Client: The target is a tail protein. What is the site like where my nanobody sits?

Consultant: It is mostly helical and rich in alanine and leucine, with acidic residues in nearby loops. All structures and outcomes here are model predictions, so experiments might show different effects on binding.

Client: Here is the target: MHNDTQNQAVIELDEPIKRGDTFITSLTVRKPKAGALRGISLIELANLNVSALQIVLPRITEPTLTAHDIANMDPADLLAVGAEVAGFLASKADRLSVSPTK

And here is the starting nanobody: QVQLVESGGGMVQPGGSLRLSCAASGFTFSDSDMSWVRRAPGKGPEWVSTIYSSGGRTSYADSVKGRFTISRDNAKNTLYLQMNSLKPEDTALYYCARLTKDDSGSYFLHWGQGTQVTVSS

The two are predicted to dock like this:
């Protein structure tokens, strides 16, 4: 049983996400439950498949990201956030793991 | 096609150093932001570092700041990771990664097979 700090992660963004005249500077990412994973391959998510990330992130981020926000994310931030999501699933993903391929 | 080939991994004692290389081909390397991602046994991927195409800007995960240095040689299409003061928790398969965005705003990720780094006594 993980403690509550392992069910979410706070990520400070290197490049804040612009929302009109304001900025999102940090994100809380929650461990996805089965409902948030609907329509998503766990293997693809564990290997940082970007299509999978673009679907799951709006379901599990605070503030809630839109597809437009994700499309404007800095690459380093997207990889850092994606890695946290994949890490929440490590035990299941590791049993199913494959190398990322394009 | 895009190819990323990592090398330079190996076995090293705690406190030691290694320098990883990534040979890149199939894209304009100088225009690409490049990253290192690692995967330890029993864990998911962990972002390590990014170097931006615009030269000197870099970013590091807190767990490696002050110990790892990312660099690039655009003339050789090569990405580097200098790893100093290595710890057992740095043991992982290290991947060179390229994350790009197309005109529609969709991202895609390329990475290679990785190079193994093992830090143990």
């Amino acid at each position: 049983m993980h403690n509550d700090t392992q069910n979410q992660a706070v990520i400070e963004l290197d490049e804040p996400i612009k929302r009109g005249d304001t900025f999102i500077t940090s994100l809380t990412v929650r461990k996805p439950k089965a409902g948030a994973l609907r329509g998503i391959s766990l293997i693809e998510l564990a290997n940082l498949n970007v299509s999978a990330l673009q679907i799951v992130l709006p379901r599990i981020t605070e503030p809630t990201l839109t597809a437009h926000d994700i499309a404007n994310m800095d690459p380093a931030d997207l990889l850092a956030v994606g890695a946290e999501v994949a890490g929440f699933l490590a035990s299941k993903a590791d049993r199913l793991s494959v190398s990322p391929t394009k | 096609q895009v190819q990323l080939v990592e090398s330079g991994g190996g076995m090293v004692q705690p406190g030691g150093s290694l320098r990883l290389s990534c040979a890149a081909s199939g894209f304009t390397f100088s225009d690409s932001d490049m990253s290192w991602v690692r995967r330890a046994p029993g864990k998911g991927p962990e972002w390590v570092s990014t170097i931006y195409s615009s030269g000197g800007r870099t970013s590091y995960a807190d767990s490696v700041k002050g110990r790892f240095t990312i660099s690039r040689d655009n003339a050789k299409n090569t990405l580097y990771l200098q790893m100093n003061s290595l710890k057992p928790e740095d043991t992982a398969l290290y991947y060179c990664a390229r994350l790009t965005k197309d005109d529609s705003g969709s991202y895609f990720l390329h990475w290679g097979q990785g190079t193994q780094v093992t830090v143990s006594s």

I number each chain sequentially, without an antibody scheme. The binder's Phe108, in CDR3, has no lasting contact with the target. Is F108R predicted to give the target a stronger partner?

Consultant: No, about an equivalent one, so the starting design remains the current lead. Arginine finds no steady contact either, which probably explains why so different a side chain is tolerated.

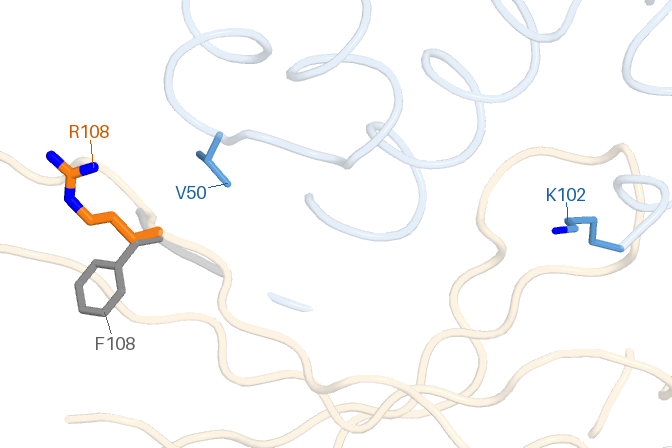
F108R is shown with the old side chain in gray, the new one in orange, and target Val50 and Lys102 in blue. The close-ups each come from a single predicted structure, whose polar contacts are dashed; a bond that most other predictions lack is treated as absent in the text.

Client: Leu99 in CDR3 rests against target Pro75 and Leu79. What is the net effect of L99E?

Consultant: A large predicted loss in binding, with no reliable placement for the candidate. The likely cost is burying a charge against two nonpolar side chains.

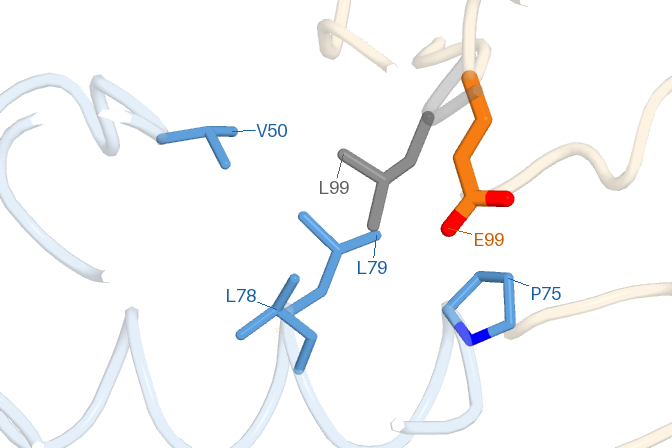
L99E is overlaid on the lead's pose, with target Val50, Pro75, Leu78 and Leu79.

Client: Ser35 in CDR1 only grazes target Leu79. Is the S35E candidate a tighter or looser binder than the current lead?

Consultant: Much looser, by prediction, and its position on the target is uncertain. Glutamate is longer and charged, and a leucine neighbor probably offers nothing to replace the water it must shed.

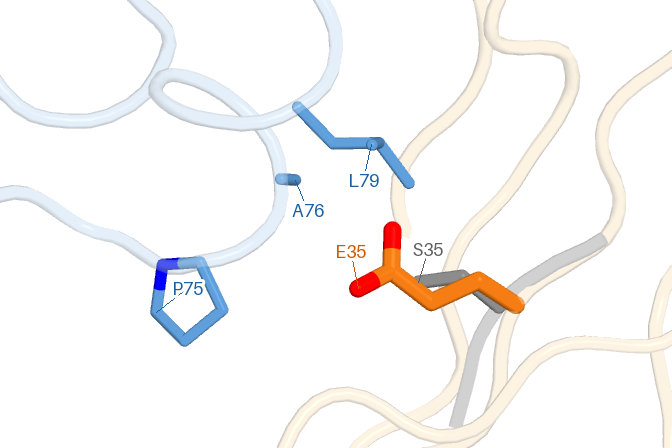
S35E is shown with target Pro75, Ala76 and Leu79.

Client: What are S35D and G105N together likely to do? Ser35 skims target Leu79, while Gly105 in CDR3 brushes target Gln54 and Ala71.

Consultant: They are expected to diminish binding sharply, and no dependable complex emerges. An acid near Leu79 may again be at fault, or asparagine may crowd the loop, but the pair doesn't separate these possibilities.

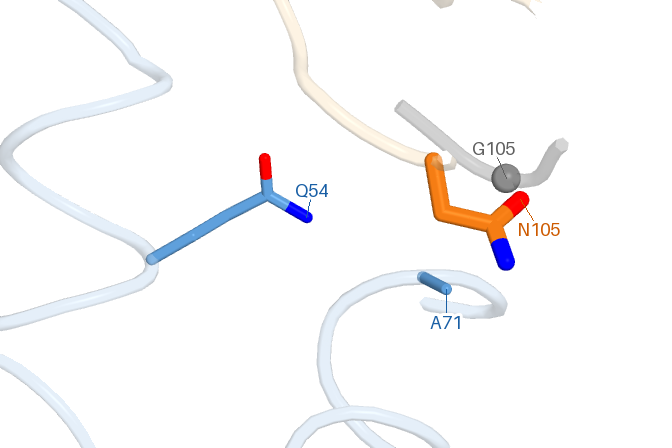
G105N is shown with target Gln54 and Ala71.

Client: In CDR2, Tyr52 lies against target Asp74 and hydrogen-bonds to it, and Arg57 forms a salt bridge with target Glu15. Would Y52R with R57K hurt the binder's grip?

Consultant: Yes, the predicted grip weakens greatly, with no trustworthy pose. Both new residues are positive, so merely complementing the charge of these acidic loops appears insufficient.

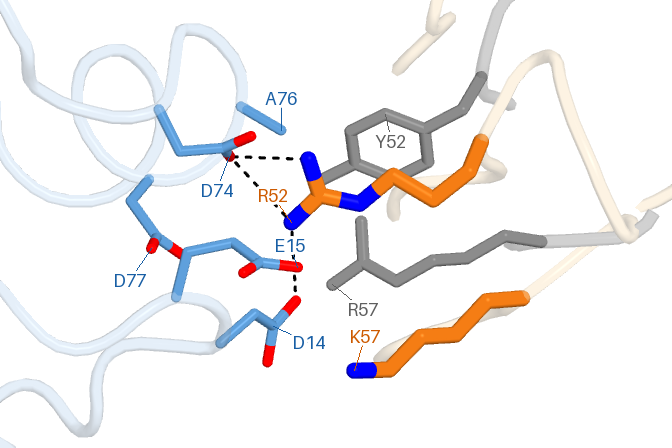
Y52R and R57K are shown with target Asp14, Glu15, Asp74 and Asp77.

Client: Leu109 in CDR3 nestles against target Leu48 and Leu79. Does L109T make a stronger partner?

Consultant: No, a far weaker one in the predictions, without a settled binding position. Threonine is shorter and partly polar, so it probably covers those leucines poorly.

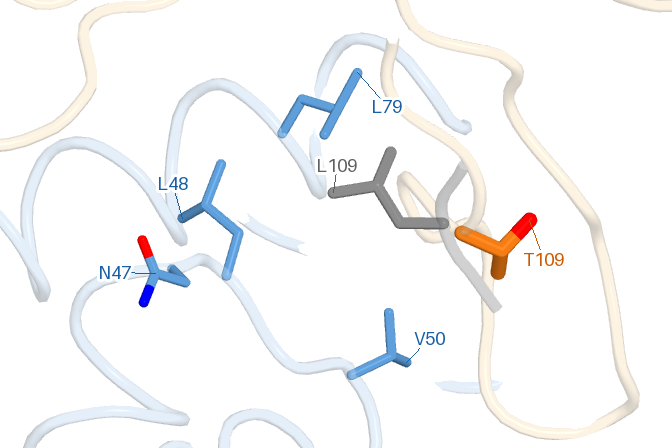
L109T is overlaid on the lead's pose, with target Leu48, Val50 and Leu79.

Client: R57S with L109H replaces both the arginine paired with target Glu15 and that same leucine. What is the net effect?

Consultant: A large computed loss in binding, leaving the contacts uncertain. Serine cannot form a salt bridge, and histidine brings a polar ring to a greasy patch, though neither can be blamed individually.

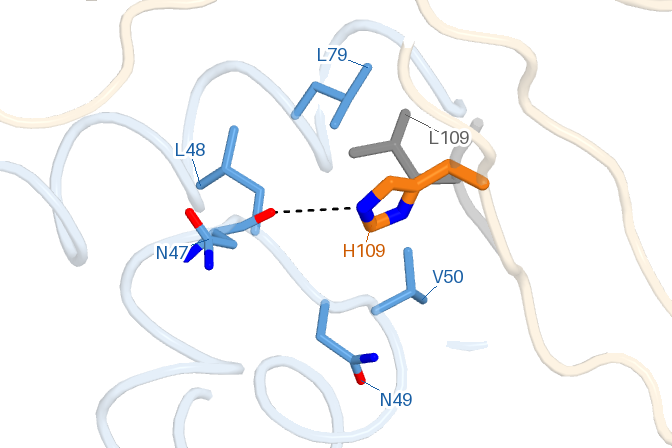
L109H is shown with target Asn47, Leu48, Val50 and Leu79.

Client: Ser35 hardly reaches target Leu79, and Lys101 in CDR3 hydrogen-bonds to the backbone of target Ala71. Is a candidate with S35V and K101Q tighter or looser?

Consultant: Tighter, as modelled, and it becomes the current lead, carrying both mutations forward. Val35 packs against Leu79, while Gln101 keeps the bond to Ala71. In the framework, Val37 gains contact with target Leu48, and Pro45 with target Ala46 and Asn47, although the binder's Leu99 loses target Leu79. A small nonpolar residue plausibly suits position 35 better than the acids do, but neither mutation is tried alone, so the credit stays with the pair.

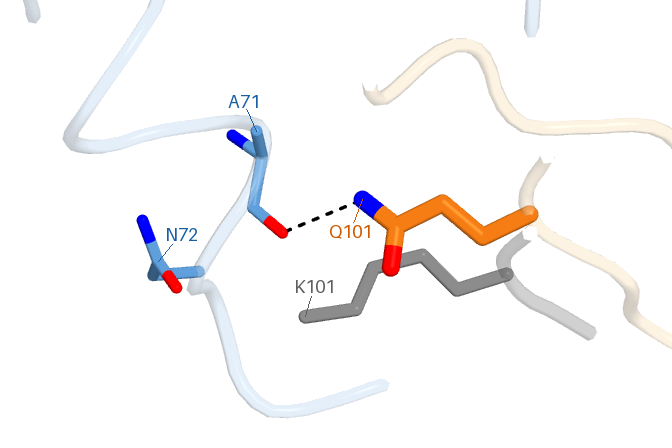
K101Q is shown with target Ala71 and Asn72.

Client: In this lead, Tyr107 in CDR3 touches target Val50, Gln54, Ala71 and Leu78, and hydrogen-bonds to the target backbone at Ile70, Ala71 and Met73. Leu109 now meets target Val50 and Leu79. Would Y107M with L109N hurt the grip?

Consultant: Yes, binding is predicted to weaken severely, and no convincing arrangement appears. Methionine lacks tyrosine's hydroxyl and asparagine is polar, so hydrogen bonding and packing may both suffer.

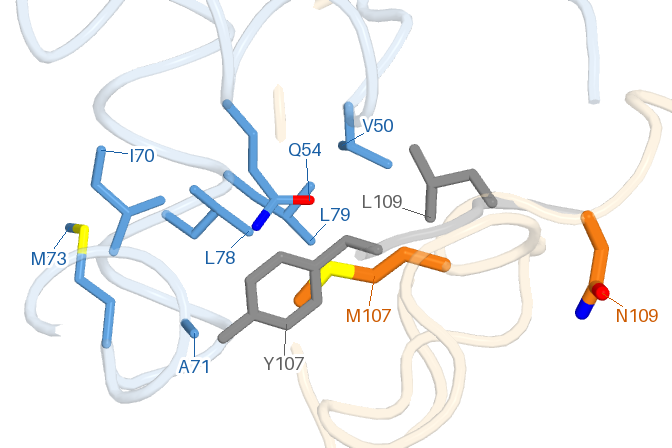
Y107M and L109N are overlaid on the lead's pose, with target Val50, Ala71, Leu78 and Leu79.

Client: Asp33 in CDR1 makes only glancing contact with target Pro75. Does D33W give the target a stronger partner?

Consultant: Yes, a stronger one by prediction, so D33W joins the current lead. Trp33 lies against Pro75. Elsewhere, the binder's Tyr107 gains packing with target Ile70, while its Tyr52 loses a hydrogen bond to the backbone of target Ala76. Aromatic faces pair well with proline rings, so the gain probably comes from covering a surface that aspartate leaves largely unused. Removing a negative charge near an acidic region may also help.

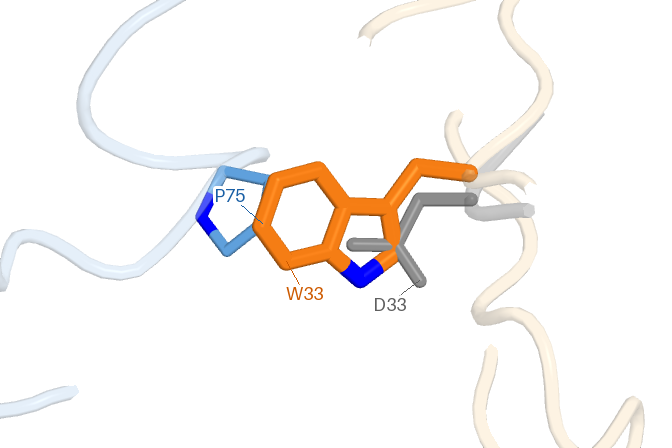
D33W is shown with target Pro75.

Client: The binder's Leu109 now leans on target Val50 alone. What is the net effect of L109F?

Consultant: A large loss in predicted binding, with no secure placement. Phenylalanine is hydrophobic too, so size and shape seem to matter here as well as polarity. A rigid ring may not fit where branched leucine does.

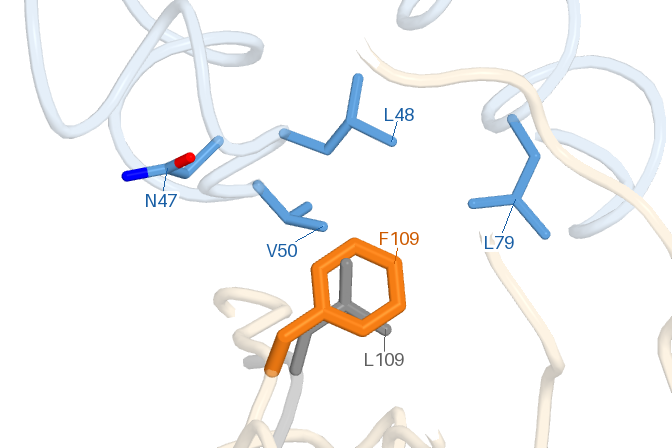
L109F is shown with target Leu48, Val50 and Leu79.

Client: Tyr52 bonds to target Asp74 and also touches its neighbor Pro75, while Tyr107 retains its network around target Ala71. Is Y52H with Y107M tighter or looser?

Consultant: Far looser in the predictions, and too uncertain in pose to read contacts from. Each position loses a phenol ring that both packs and hydrogen-bonds, and either loss might be enough.

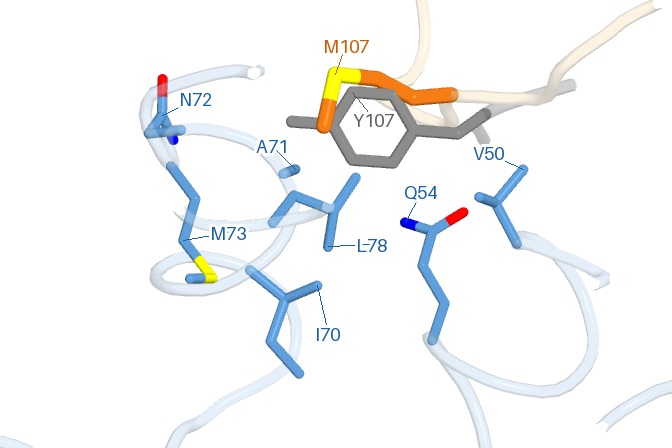
Y107M is overlaid on the lead's pose, with target Val50, Ile70, Ala71, Met73 and Leu78.

Client: Ser106 in CDR3 lightly touches target Gln54, and Tyr107 beside it bonds to the target backbone. What are S106T and Y107L likely to do?

Consultant: They are expected to diminish binding greatly. Thr106 only brushes target Ser51 and Gln54. Leu107 still packs against target Val50, Gln54 and Leu78, and its own backbone keeps hydrogen bonds to Ser51 and Gln54. However, the contacts with target Ile70, Ala71 and Met73 are gone. That suggests nonpolar bulk cannot replace tyrosine's reach and hydroxyl, though S106T may contribute.

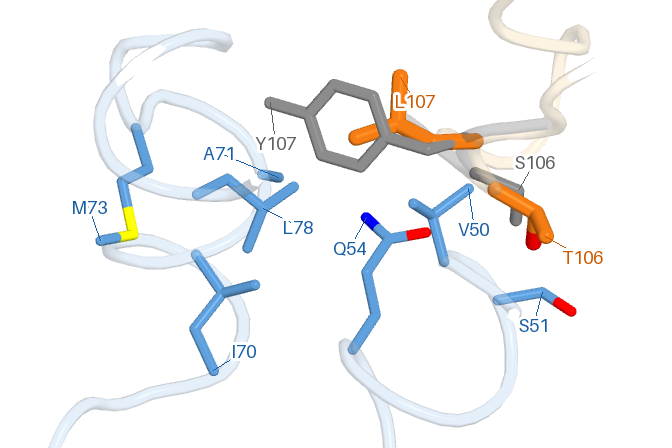
S106T and Y107L are shown with target Ser51, Gln54, Ile70, Ala71 and Met73.

Client: Ser59 in CDR2 hydrogen-bonds to target Asp14, and Gln101 to the backbone of target Ala71. Would S59Y with Q101M hurt the grip?

Consultant: Yes, computed binding falls steeply, with no well-defined complex. Tyrosine may be too bulky for serine's place, and methionine's side chain cannot donate a hydrogen bond. Their shares of the loss are unknown.

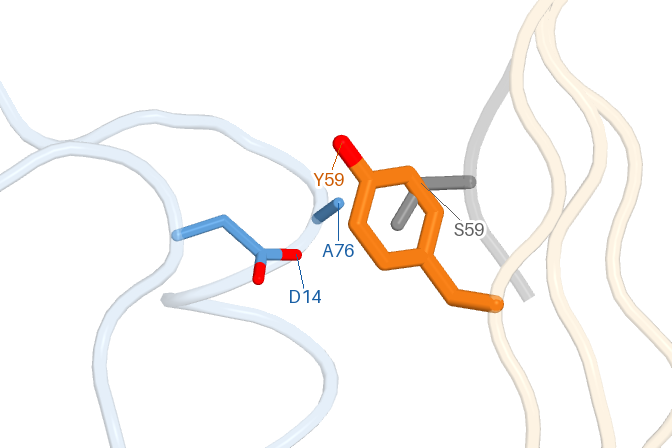
S59Y is shown with target Asp14 and Ala76.

Client: The binder's Thr50, in CDR2, sits against target Ala76. Does T50A make a stronger partner?

Consultant: No, a weaker one is predicted, though the drop is less severe than the others so far. Ala50 has no steady contact, while Tyr52 regains its bond to the backbone of target Ala76. That bond apparently doesn't make up for the lost packing.

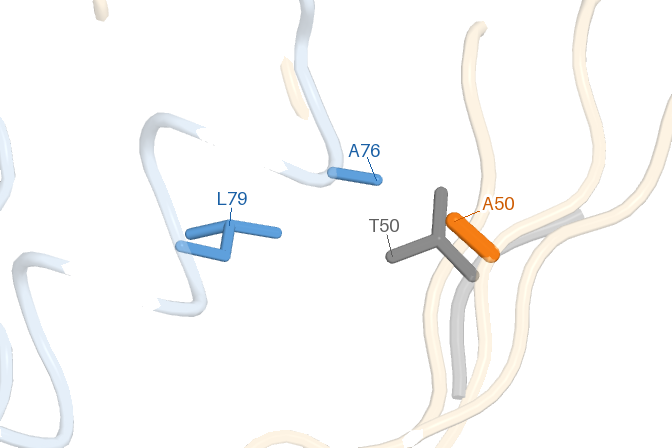
T50A is shown with target Ala76 and Leu79.

Client: In the current lead, Arg57 forms salt bridges with target Glu15 and Asp74. What is the net effect of R57H?

Consultant: Essentially none on predicted binding, and the lead keeps arginine. His57 scarcely reaches Glu15, and the binder's Ser59 loses its bond to target Asp14. The contacts don't explain this tolerance, though salt bridges often contribute little when water competes for the charges.

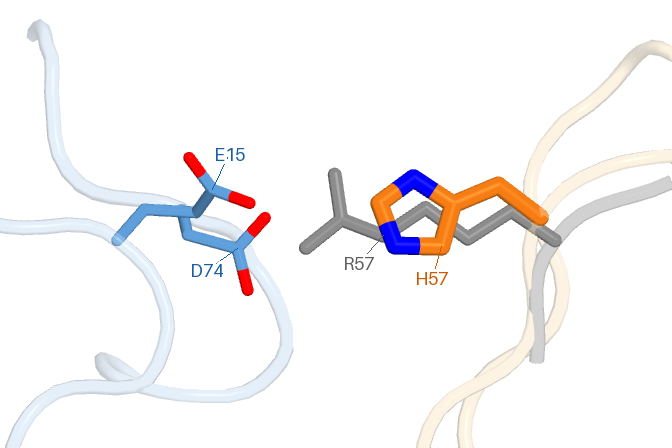
R57H is shown with target Glu15 and Asp74.

Client: Tyr107 spans from target Val50 and Leu78 to the backbone around target Ala71. Is Y107N on its own tighter or looser?

Consultant: Much looser, as computed, with no credible pose. Asparagine can hydrogen-bond, but is probably too short to reach that backbone or fill the ring's space. Together with the methionine and leucine candidates, this suggests the position needs both packing and a polar tip.

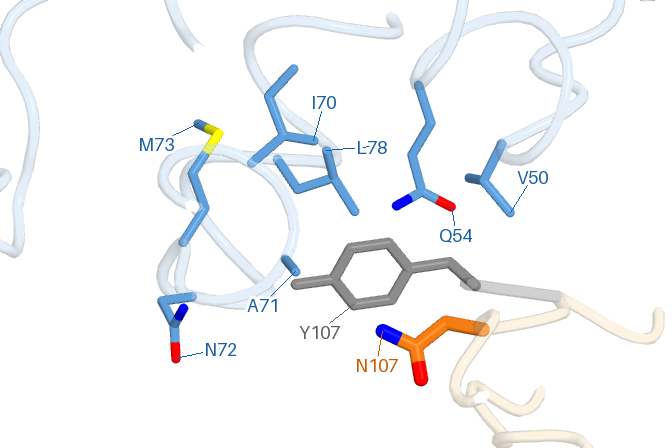
Y107N is overlaid on the lead's pose, with target Val50, Gln54, Ala71, Met73 and Leu78.

Client: Tyr52 rests on target Asp74 and Pro75 and hydrogen-bonds to the aspartate. What is Y52F likely to do?

Consultant: It is predicted to diminish binding drastically, and the candidate cannot be placed with confidence. Only the hydroxyl is removed, which points to its bond with Asp74 as an important anchor.

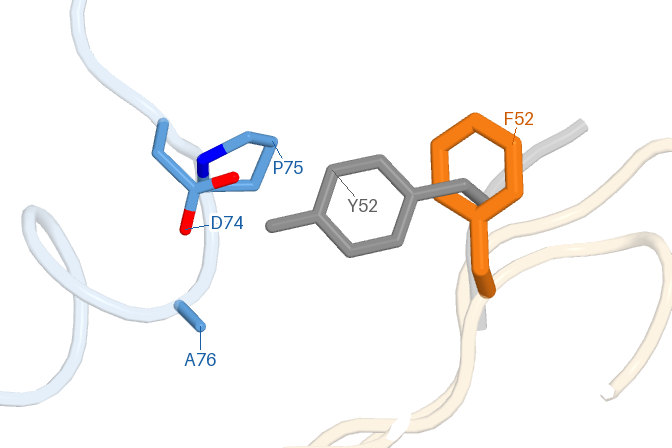
Y52F is shown with target Asp74, Pro75 and Ala76.

Client: Would Y52N with R57K hurt the grip? They replace that tyrosine on target Asp74 and Pro75, and the arginine bridging target Glu15 and Asp74.

Consultant: Yes, the modelled grip is far weaker. Lys57 keeps both salt bridges, but Asn52 has no stable contact, and the binder's Tyr107 loses its packing and hydrogen bond with target Ile70. Given the results for Y52F and R57H, losing Tyr52 is the likelier cause.

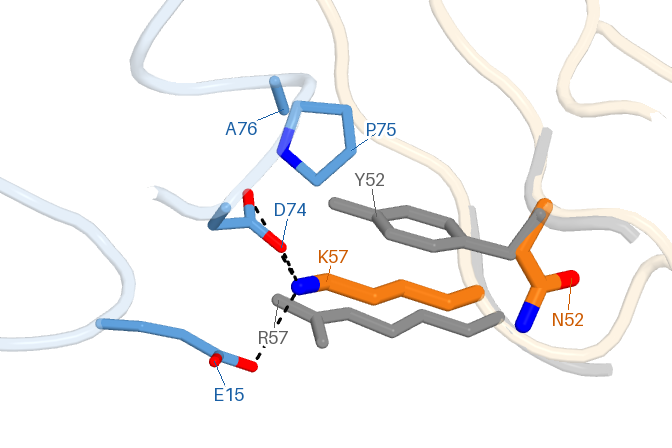
Y52N and R57K are shown with target Glu15, Asp74, Pro75 and Ala76.

Client: Which design is best overall?

Consultant: The one carrying D33W, S35V and K101Q. It is predicted to bind far better than the start, with moderate confidence in its modelled interface.

Its sequence is: QVQLVESGGGMVQPGGSLRLSCAASGFTFSDSWMVWVRRAPGKGPEWVSTIYSSGGRTSYADSVKGRFTISRDNAKNTLYLQMNSLKPEDTALYYCARLTQDDSGSYFLHWGQGTQVTVSS

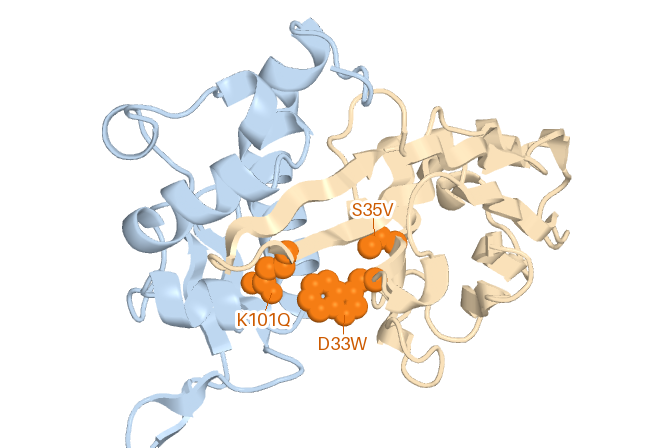
The whole final complex is shown with the target in pale blue, the binder in pale orange, and the D33W, S35V and K101Q side chains as orange spheres.

Client: So what does this target want from a binder?

Consultant: The predictions favor two tyrosines that both pack and hydrogen-bond: Tyr52 at target Asp74, and Tyr107 reaching past target Val50 and Leu78 to the backbone around Ala71.

Around them, they favor closely fitted packing. That means Trp33 and Leu99 on target Pro75, a small nonpolar residue such as Val35 on target Leu79, Thr50 on target Ala76, and Leu109 on target Val50. The framework's Val37, Pro45, Trp47 and Trp111 extend that surface, though no candidate tests them. A hydrogen-bond donor seems to suit binder position 101, while positions 57 and 108 tolerate at least histidine and arginine, respectively.

They argue against acids at binder positions 35 and 99, polar or aromatic replacements for Leu109, trimming Thr50 to alanine, and giving up either tyrosine, even for a side chain that looks like a close match.